Editing a minibinder against a YgjP-like metallopeptidase domain

The target was a YgjP-like metallopeptidase domain-containing protein from Planctomycetia, possibly a single domain of a longer chain. Its site was a helical face bordered by strands and loops.

Target sequence: MSVVTTIENGQPDGGYLLKYGRLDIPFKIEFQPRSQLTIHVHPEMRLEVLAPEHRSREAVLNRVEAKSAWIAKQWRYFERYQPTQPAREYNSGETHRYLGRQYRLRVTKSSEHSAKLSGKFLHVGQSDTSDHDATKKLVIDWYRQHADATFARRLALCLPKCRSLKLKSPPKISIRQMTRRWGSCTKAGNITLNLDLIRVPIHCIDYVIIHELCHLKIHDHSPKFYRTLTRILPDWETRKERLESQDWS

Starting binder, 93 residues: NLRAEARVRYKLLMRWLKLNDPDLYRHLKEYYRSWRRGEVSDREFARAVDRSLAFADELLDVNISDGGDGEETQRRRQELRERSQRYARALNQ

Structure prediction before any mutation:
Amino acid sequence: MSVVTTIENGQPDGGYLLKYGRLDIPFKIEFQPRSQLTIHVHPEMRLEVLAPEHRSREAVLNRVEAKSAWIAKQWRYFERYQPTQPAREYNSGETHRYLGRQYRLRVTKSSEHSAKLSGKFLHVGQSDTSDHDATKKLVIDWYRQHADATFARRLALCLPKCRSLKLKSPPKISIRQMTRRWGSCTKAGNITLNLDLIRVPIHCIDYVIIHELCHLKIHDHSPKFYRTLTRILPDWETRKERLESQDWS
Amino acid sequence: NLRAEARVRYKLLMRWLKLNDPDLYRHLKEYYRSWRRGEVSDREFARAVDRSLAFADELLDVNISDGGDGEETQRRRQELRERSQRYARALNQ
Repeated sequence: MSVVTTIENGQPDGGYLLKYGRLDIPFKIEFQPRSQLTIHVHPEMRLEVLAPEHRSREAVLNRVEAKSAWIAKQWRYFERYQPTQPAREYNSGETHRYLGRQYRLRVTKSSEHSAKLSGKFLHVGQSDTSDHDATKKLVIDWYRQHADATFARRLALCLPKCRSLKLKSPPKISIRQMTRRWGSCTKAGNITLNLDLIRVPIHCIDYVIIHELCHLKIHDHSPKFYRTLTRILPDWETRKERLESQDWS
Repeated sequence: NLRAEARVRYKLLMRWLKLNDPDLYRHLKEYYRSWRRGEVSDREFARAVDRSLAFADELLDVNISDGGDGEETQRRRQELRERSQRYARALNQ
């Protein structure tokens, strides 16, 4: 099956459009003092082309076209992981997830700046209800406080399940806002969890924690890693599937 | 190993308790000190940590099961808090 591939000029800012089948992929060529052409497909859906200053535009475009199938493969891969929800604006009525459940934001005027969960609402009190940045800060601070407490508690519950790992020292948890992953191990052998993990169901949180604990012993995704993970958490595949089935952010 | 594990779990739990159950936080802290002085066995202290985590799970289940502030949900929360308070007072007796 042949795929129609072209590159179009047509761009106020000097950009190009790689057309590959039904995909339209915009890019610009950045000429730099370098020896090799670099073509990089970024996870945020951006095609970056860095070219040596001595190369002609025609030569660079020919190379991009020659790599179009690879570019399209990477583009489709990252497209699967893009958020399907619109960006949060922090208006009253907006839906925010906590521990796998949906809550509506309710912003009311108050002399005290606060956030609390009650009923089906995440209530935010603040002095200027039109100040969405202030509302955002209160919501994120609420999530961070509850993530810190919840992730610590879930780690305490998960540690007995992981006795067979025979960890030399207790891991510390840190929390960061991350893109494209739910957790990682640090160089010191501690665990970093994505703040957004507070939005997912508890059993998915446990899966991420146990996954990272296994990495303190097995630093790759080898067959041994998956045997170890399966021994500790036999239903981990179901939990992973749930975690990946929707946009929880 | 029981001793080392119990200490880690205690420290993690205390982050949650400080936010969510200050009375149990205070009493478990006192019990931890007694454990460090040798007045409480490793098994007894590990059991106290387990019981305190169970209270936390029960409270969370109530809070998210119907998401509501209905009369039944509030009654269940109060019952759990009363049980937690009785347990906390008993720890150091």

All structures and outcomes here were computed, not measured, with each effect judged by comparing predicted interfaces.

In the starting model, binder helix 1 lay along the target helix spanning Q145 to R163, where a patch of alanines and leucines was flanked by charged residues. Binder helix 3 met the same helix, pairing its D57 with target R153 and R154, and reached across to target L99 and R101. Each design was compared with the baseline, the best design up to that point.

1. Our calculations indicated that E5D/R15M strongly disfavored complex formation. In helix 1, binder E5 had formed a salt bridge with target R163, and binder R15 with target D148. Aspartate keeps the charge but shortens the reach, while methionine has no charge, so both pairings may have suffered. The variant could not be placed reliably on the target, and the starting design remained the baseline.

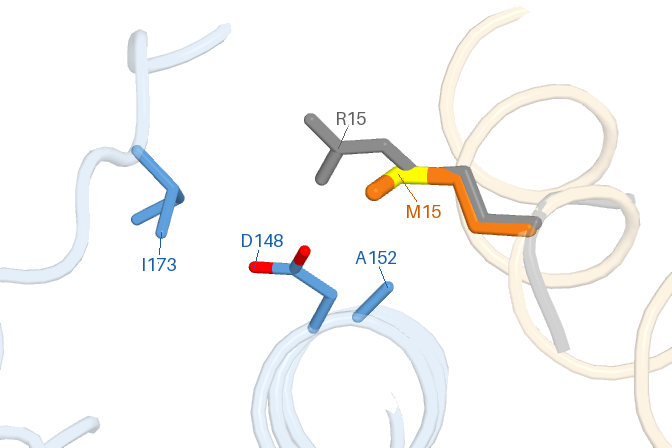
Binder edit R15M, with the old side chain in gray, the new one in orange, and target D148, A152 and I173 in blue. Here and below, any dashes link polar atoms that lie close in one sampled model; only those that persist from model to model count as bonds in the text.

2. When it came to L12F/D66E, predicted binding got much worse. Binder L12, in helix 1, had nestled against target A152, L155 and A156, whereas binder loop residue D66 only grazed target K120. A rigid aromatic ring may have been too bulky between the helices, but with an uncertain pose and paired edits, the cause stayed unresolved. Neither edit was kept.

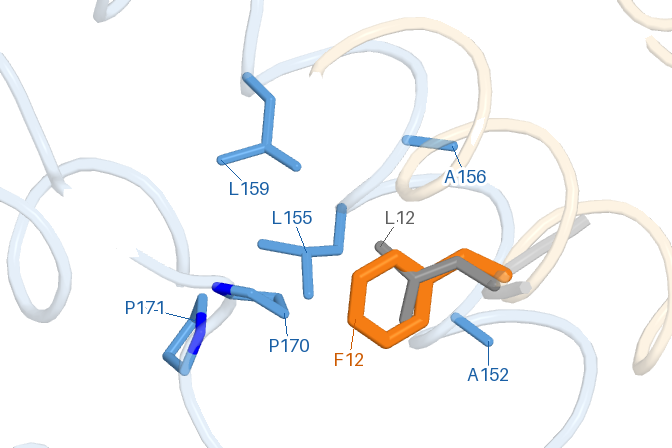
Binder edit L12F with target A152, L155, A156, L159 and P170.

3. In the R9I/G67Y variant, modelled recognition of the target was far poorer. From helix 1, binder R9 had rested on target A156 and P160 and hydrogen-bonded to the A156 backbone, which an isoleucine side chain cannot do. Binder G67 had brushed target G119 and K120 from a loop, where tyrosine would add bulk and restrict the backbone. No dependable pose emerged to test either explanation, and the baseline stood.

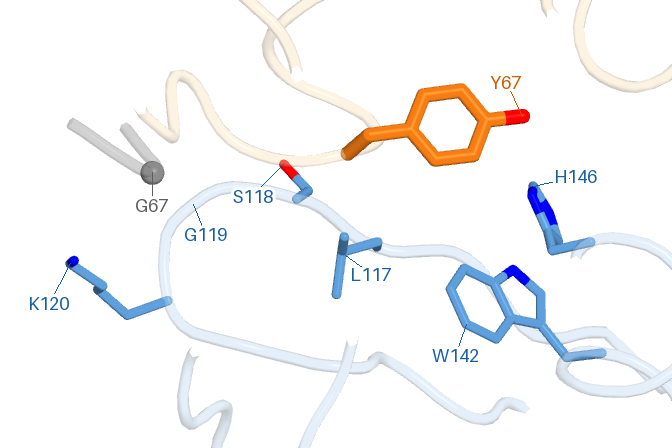
Binder edit G67Y, overlaid on the baseline pose, near target L117, S118, G119 and K120.

4. The calculations indicated that L53G/L60V weighed heavily against complex formation. In helix 3, binder L53 had covered target A156 and L157, and binder L60 had touched target L99 and I202. Both edits remove nonpolar surface and introduce poorer helix formers, so packing and helix stability were both plausible casualties. The new contacts were too uncertain to read, and the edits were dropped.

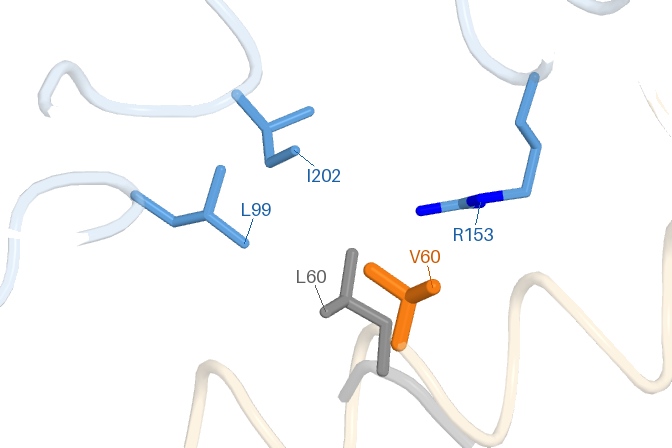
Binder edit L60V, overlaid on the baseline pose, with target L99, R153 and I202.

5. With E5S/D69L, binding was predicted to get much worse. Serine could not reproduce the salt bridge from binder E5 to target R163. Binder D69 had only skimmed target S118 and G119, and leucine put a greasy group at this probably exposed loop position. Either edit could have mattered, as the model found no convincing placement. The baseline was unchanged.

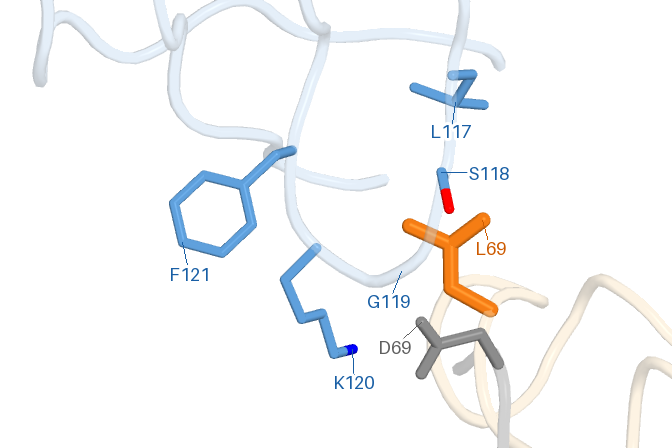
Binder edit D69L, overlaid on the baseline pose, beside target L117 through F121.

6. In the E5D/R9Y/W16Q variant, computed recognition was far poorer, and the edits were discarded. They shortened the acid facing target R163, removed the arginine bonded to target A156, and replaced the binder tryptophan lying against target A149 and R153. With so much of helix 1 altered and no trustworthy pose, the loss could not be assigned to one position.

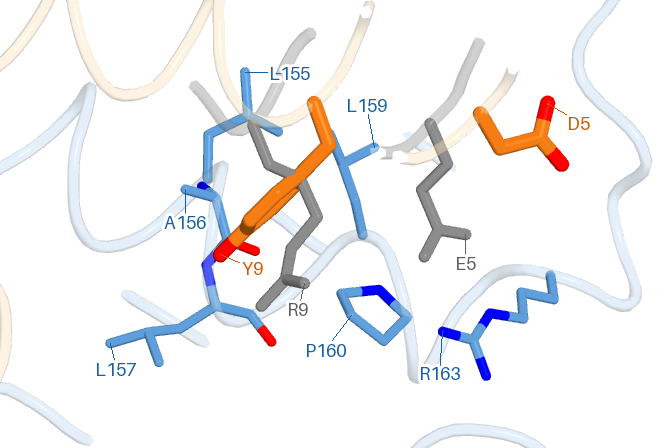
Binder edits R9Y and E5D, overlaid on the baseline pose, near target A156, L159, P160 and R163.

7. Our calculations indicated that R15M alone strongly disfavored the complex, leaving no reliable pose. Binder R15 had both leaned on target A152 and paired with target D148. Methionine can mimic arginine's nonpolar stem but not its charged tip, which suggested that the salt bridge mattered. This edit was sufficient to explain the loss in design 1, leaving the effect of E5D unknown. R15 stayed.

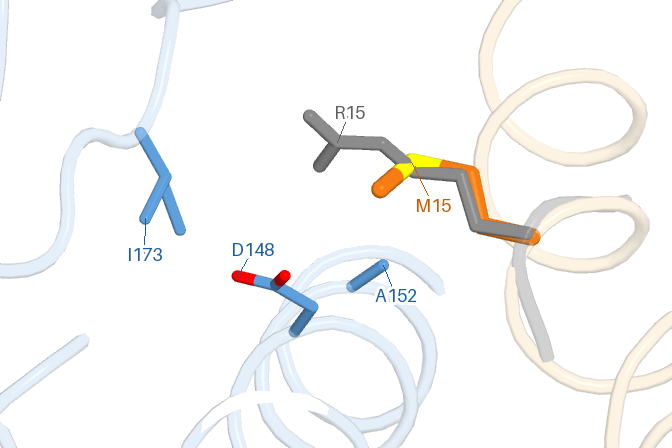
Binder edit R15M with target D148, A152 and I173.

8. As for R9K/W16V/L53I, predicted binding got much worse, and the baseline held. Lysine kept the charge near target A156 and P160 but offered different hydrogen-bonding geometry. Valine, facing target A149, and isoleucine, facing target A156 and L157, both branch close to the backbone, which helices tolerate less well. These remained possibilities only, since the variant's placement was uncertain.

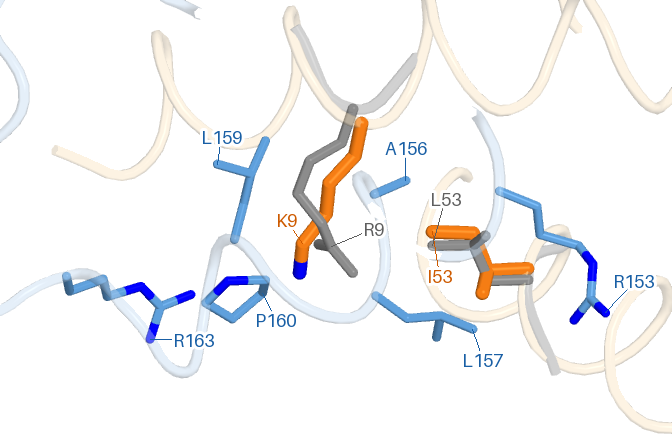
Binder edits R9K and L53I, overlaid on the baseline pose, with target R153, A156, L157 and P160.

9. In the W16A variant, predicted recognition of the target was better. Binder W16 had contacted target A149 and R153, whereas alanine touched only A149. Elsewhere, binder L60 lost its contact with target I202. Lost contacts alone did not explain a gain, but a small side chain may have let helix 1 settle more comfortably or left room for target R153. W16A was carried forward as the new baseline.

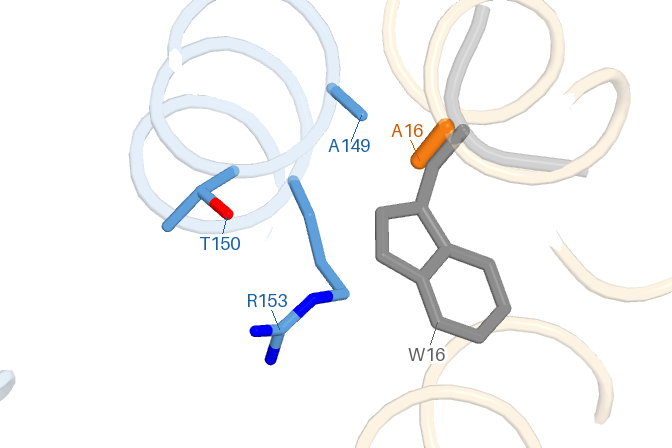
Binder edit W16A with target A149, T150 and R153.

10. Calculations indicated that R15P/I64D greatly disfavored complex formation. Binder P15 made no lasting target contact, giving up D148 and A152, and proline probably distorted helix 1. Consistent with a shift, binder A16 left target A149, and binder R9 came near the like-charged target R163. In helix 3, binder D64 kept its backbone hydrogen bond to target R101 and exchanged packing there for a salt bridge. Any benefit from that was outweighed, and neither edit was retained.

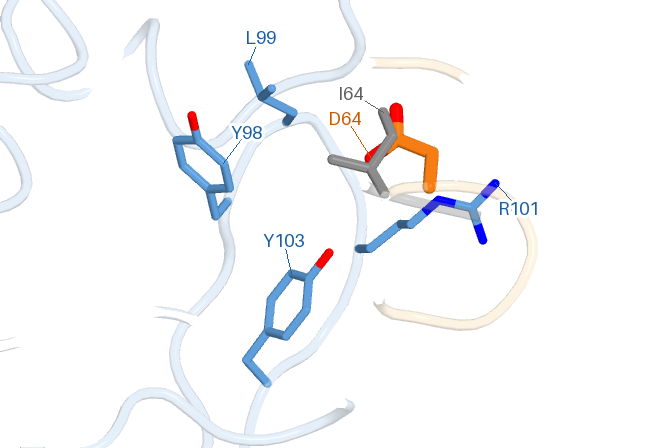
Binder edit I64D with target Y98, L99, R101 and Y103.

11. When it came to A16M, modelled binding got much worse. Methionine kept the contact with target A149 and reached target R153, as tryptophan had. Meanwhile, binder R15 lost its packing against target A152, and binder L19 against target Q145. The longer side chain may have propped the helices apart, gaining a contact at its neighbors' expense. A16 remained in the baseline.

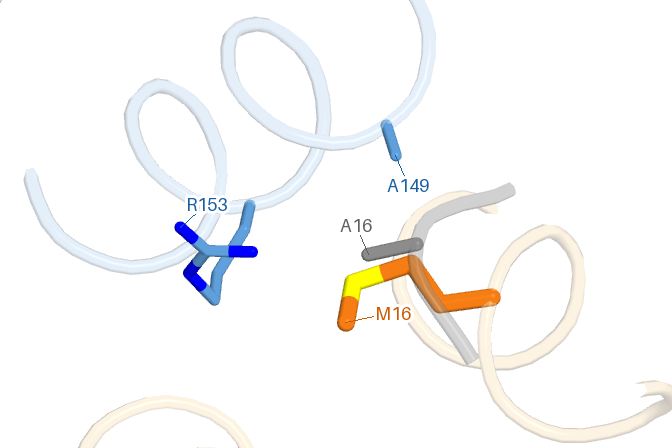
Binder edit A16M with target A149 and R153.

12. In the L60E/S65A variant, recognition was predicted to be better. Binder L60 had rested against target L99. Glutamate preserved that contact, hydrogen-bonded to target Y98 and lay against target R153. Its nonpolar stem and acidic tip plausibly suited this mixed surface. Binder loop position 65 made only glancing contact with target R101 before and after, so the contacts pointed toward L60E, although no design isolated it. Both edits joined W16A in the baseline.

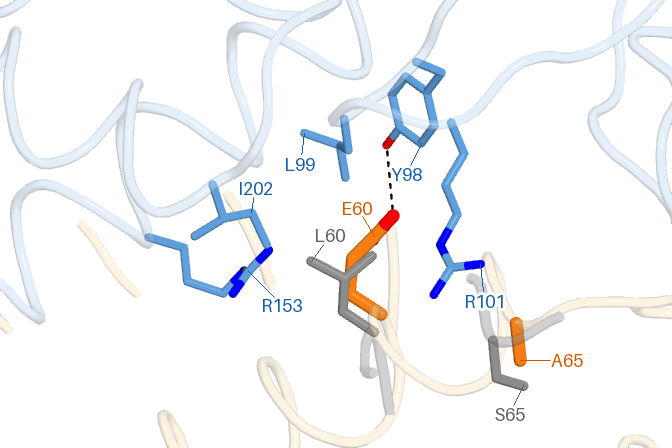
Binder edits L60E and S65A with target Y98, L99, R101, R153 and I202.

13. Our calculations indicated that I64T/G67D/G68S favored complex formation. In the baseline, binder I64 had packed against target Y98, L99 and R101, with backbone hydrogen bonds to target R101 and Y103. The smaller threonine kept only the Y98 packing and the R101 bond. In the binder loop, D67 lost glycine's faint contact with target G119 and K120, while S68 turned a slight touch into a hydrogen bond to the G119 backbone. That bond, or a less flexible loop, may have helped, but the contributions could not be separated. All three edits entered the baseline.

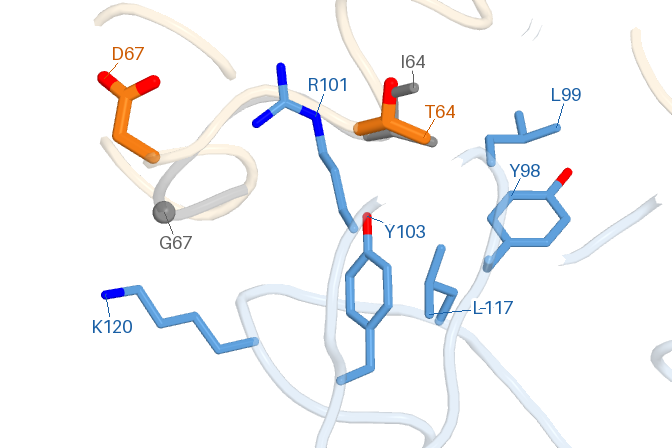
Binder edits I64T and G67D with target Y98, L99, R101, Y103 and K120.

14. With Q85R, predicted binding stayed about where it was. This binder position lay in helix 4, and neither glutamine nor arginine engaged the target consistently, so the added charge probably had little to act on. The edit was not kept.

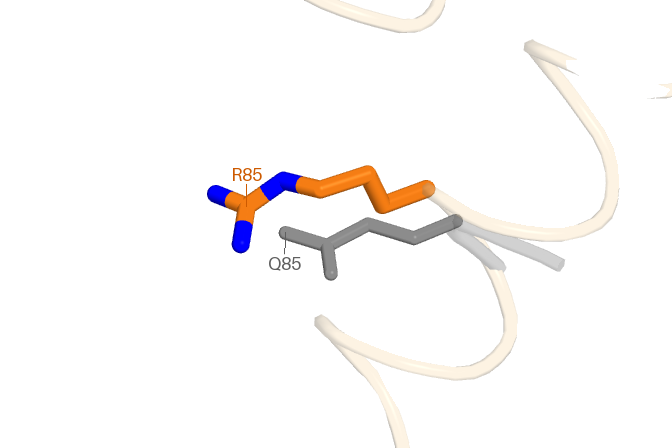
Binder edit Q85R, with no target residue near enough to be drawn.

The best design overall was design 13, carrying W16A/L60E/I64T/S65A/G67D/G68S. Its interface was confidently modelled and predicted to be far better than the starting one. In that model, binder E60 also formed a salt bridge with target R153, and binder D66 with target R101.

Final binder sequence: NLRAEARVRYKLLMRALKLNDPDLYRHLKEYYRSWRRGEVSDREFARAVDRSLAFADELEDVNTADDSDGEETQRRRQELRERSQRYARALNQ

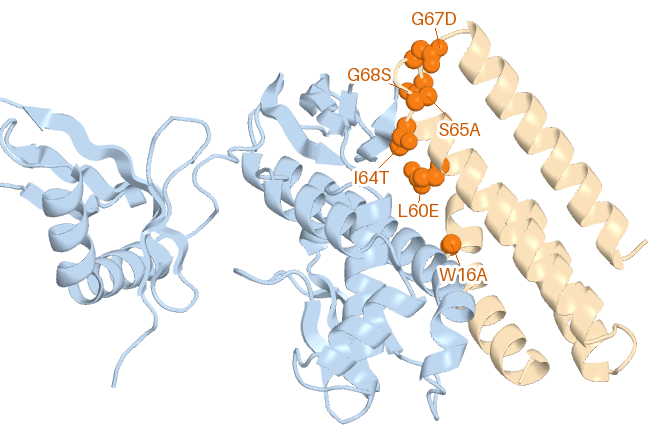
The whole final complex, with the target in pale blue, the binder in pale orange, and side chains that differ from the start as orange spheres.

Along binder helix 1, the predictions favored nonpolar packing supported by complementary charges: V8 on target P170, L12 on target A152, L155 and A156, and L19 on target Q145, H146 and A149, with E5 pairing with target R163 and R9 bonding to the target A156 backbone. The clearest preferences, both from single edits, were arginine at binder position 15, opposite target D148, and a small residue at binder position 16, over target A149.

In binder helix 3, the favored arrangement put L53 on target A156 and L157, the acids D57 and E60 beside target R153, and the backbone of position 64 against target R101. The following loop offered an acid to target R101 and a serine to target G119. These features rested on modelled contacts and combined edits, so they were less certain. The predictions argued against removing the charge at binder position 15 or adding bulk at 16, and more tentatively against enlarging L12, replacing E5 or R9, or putting proline or glycine into the contacting helices.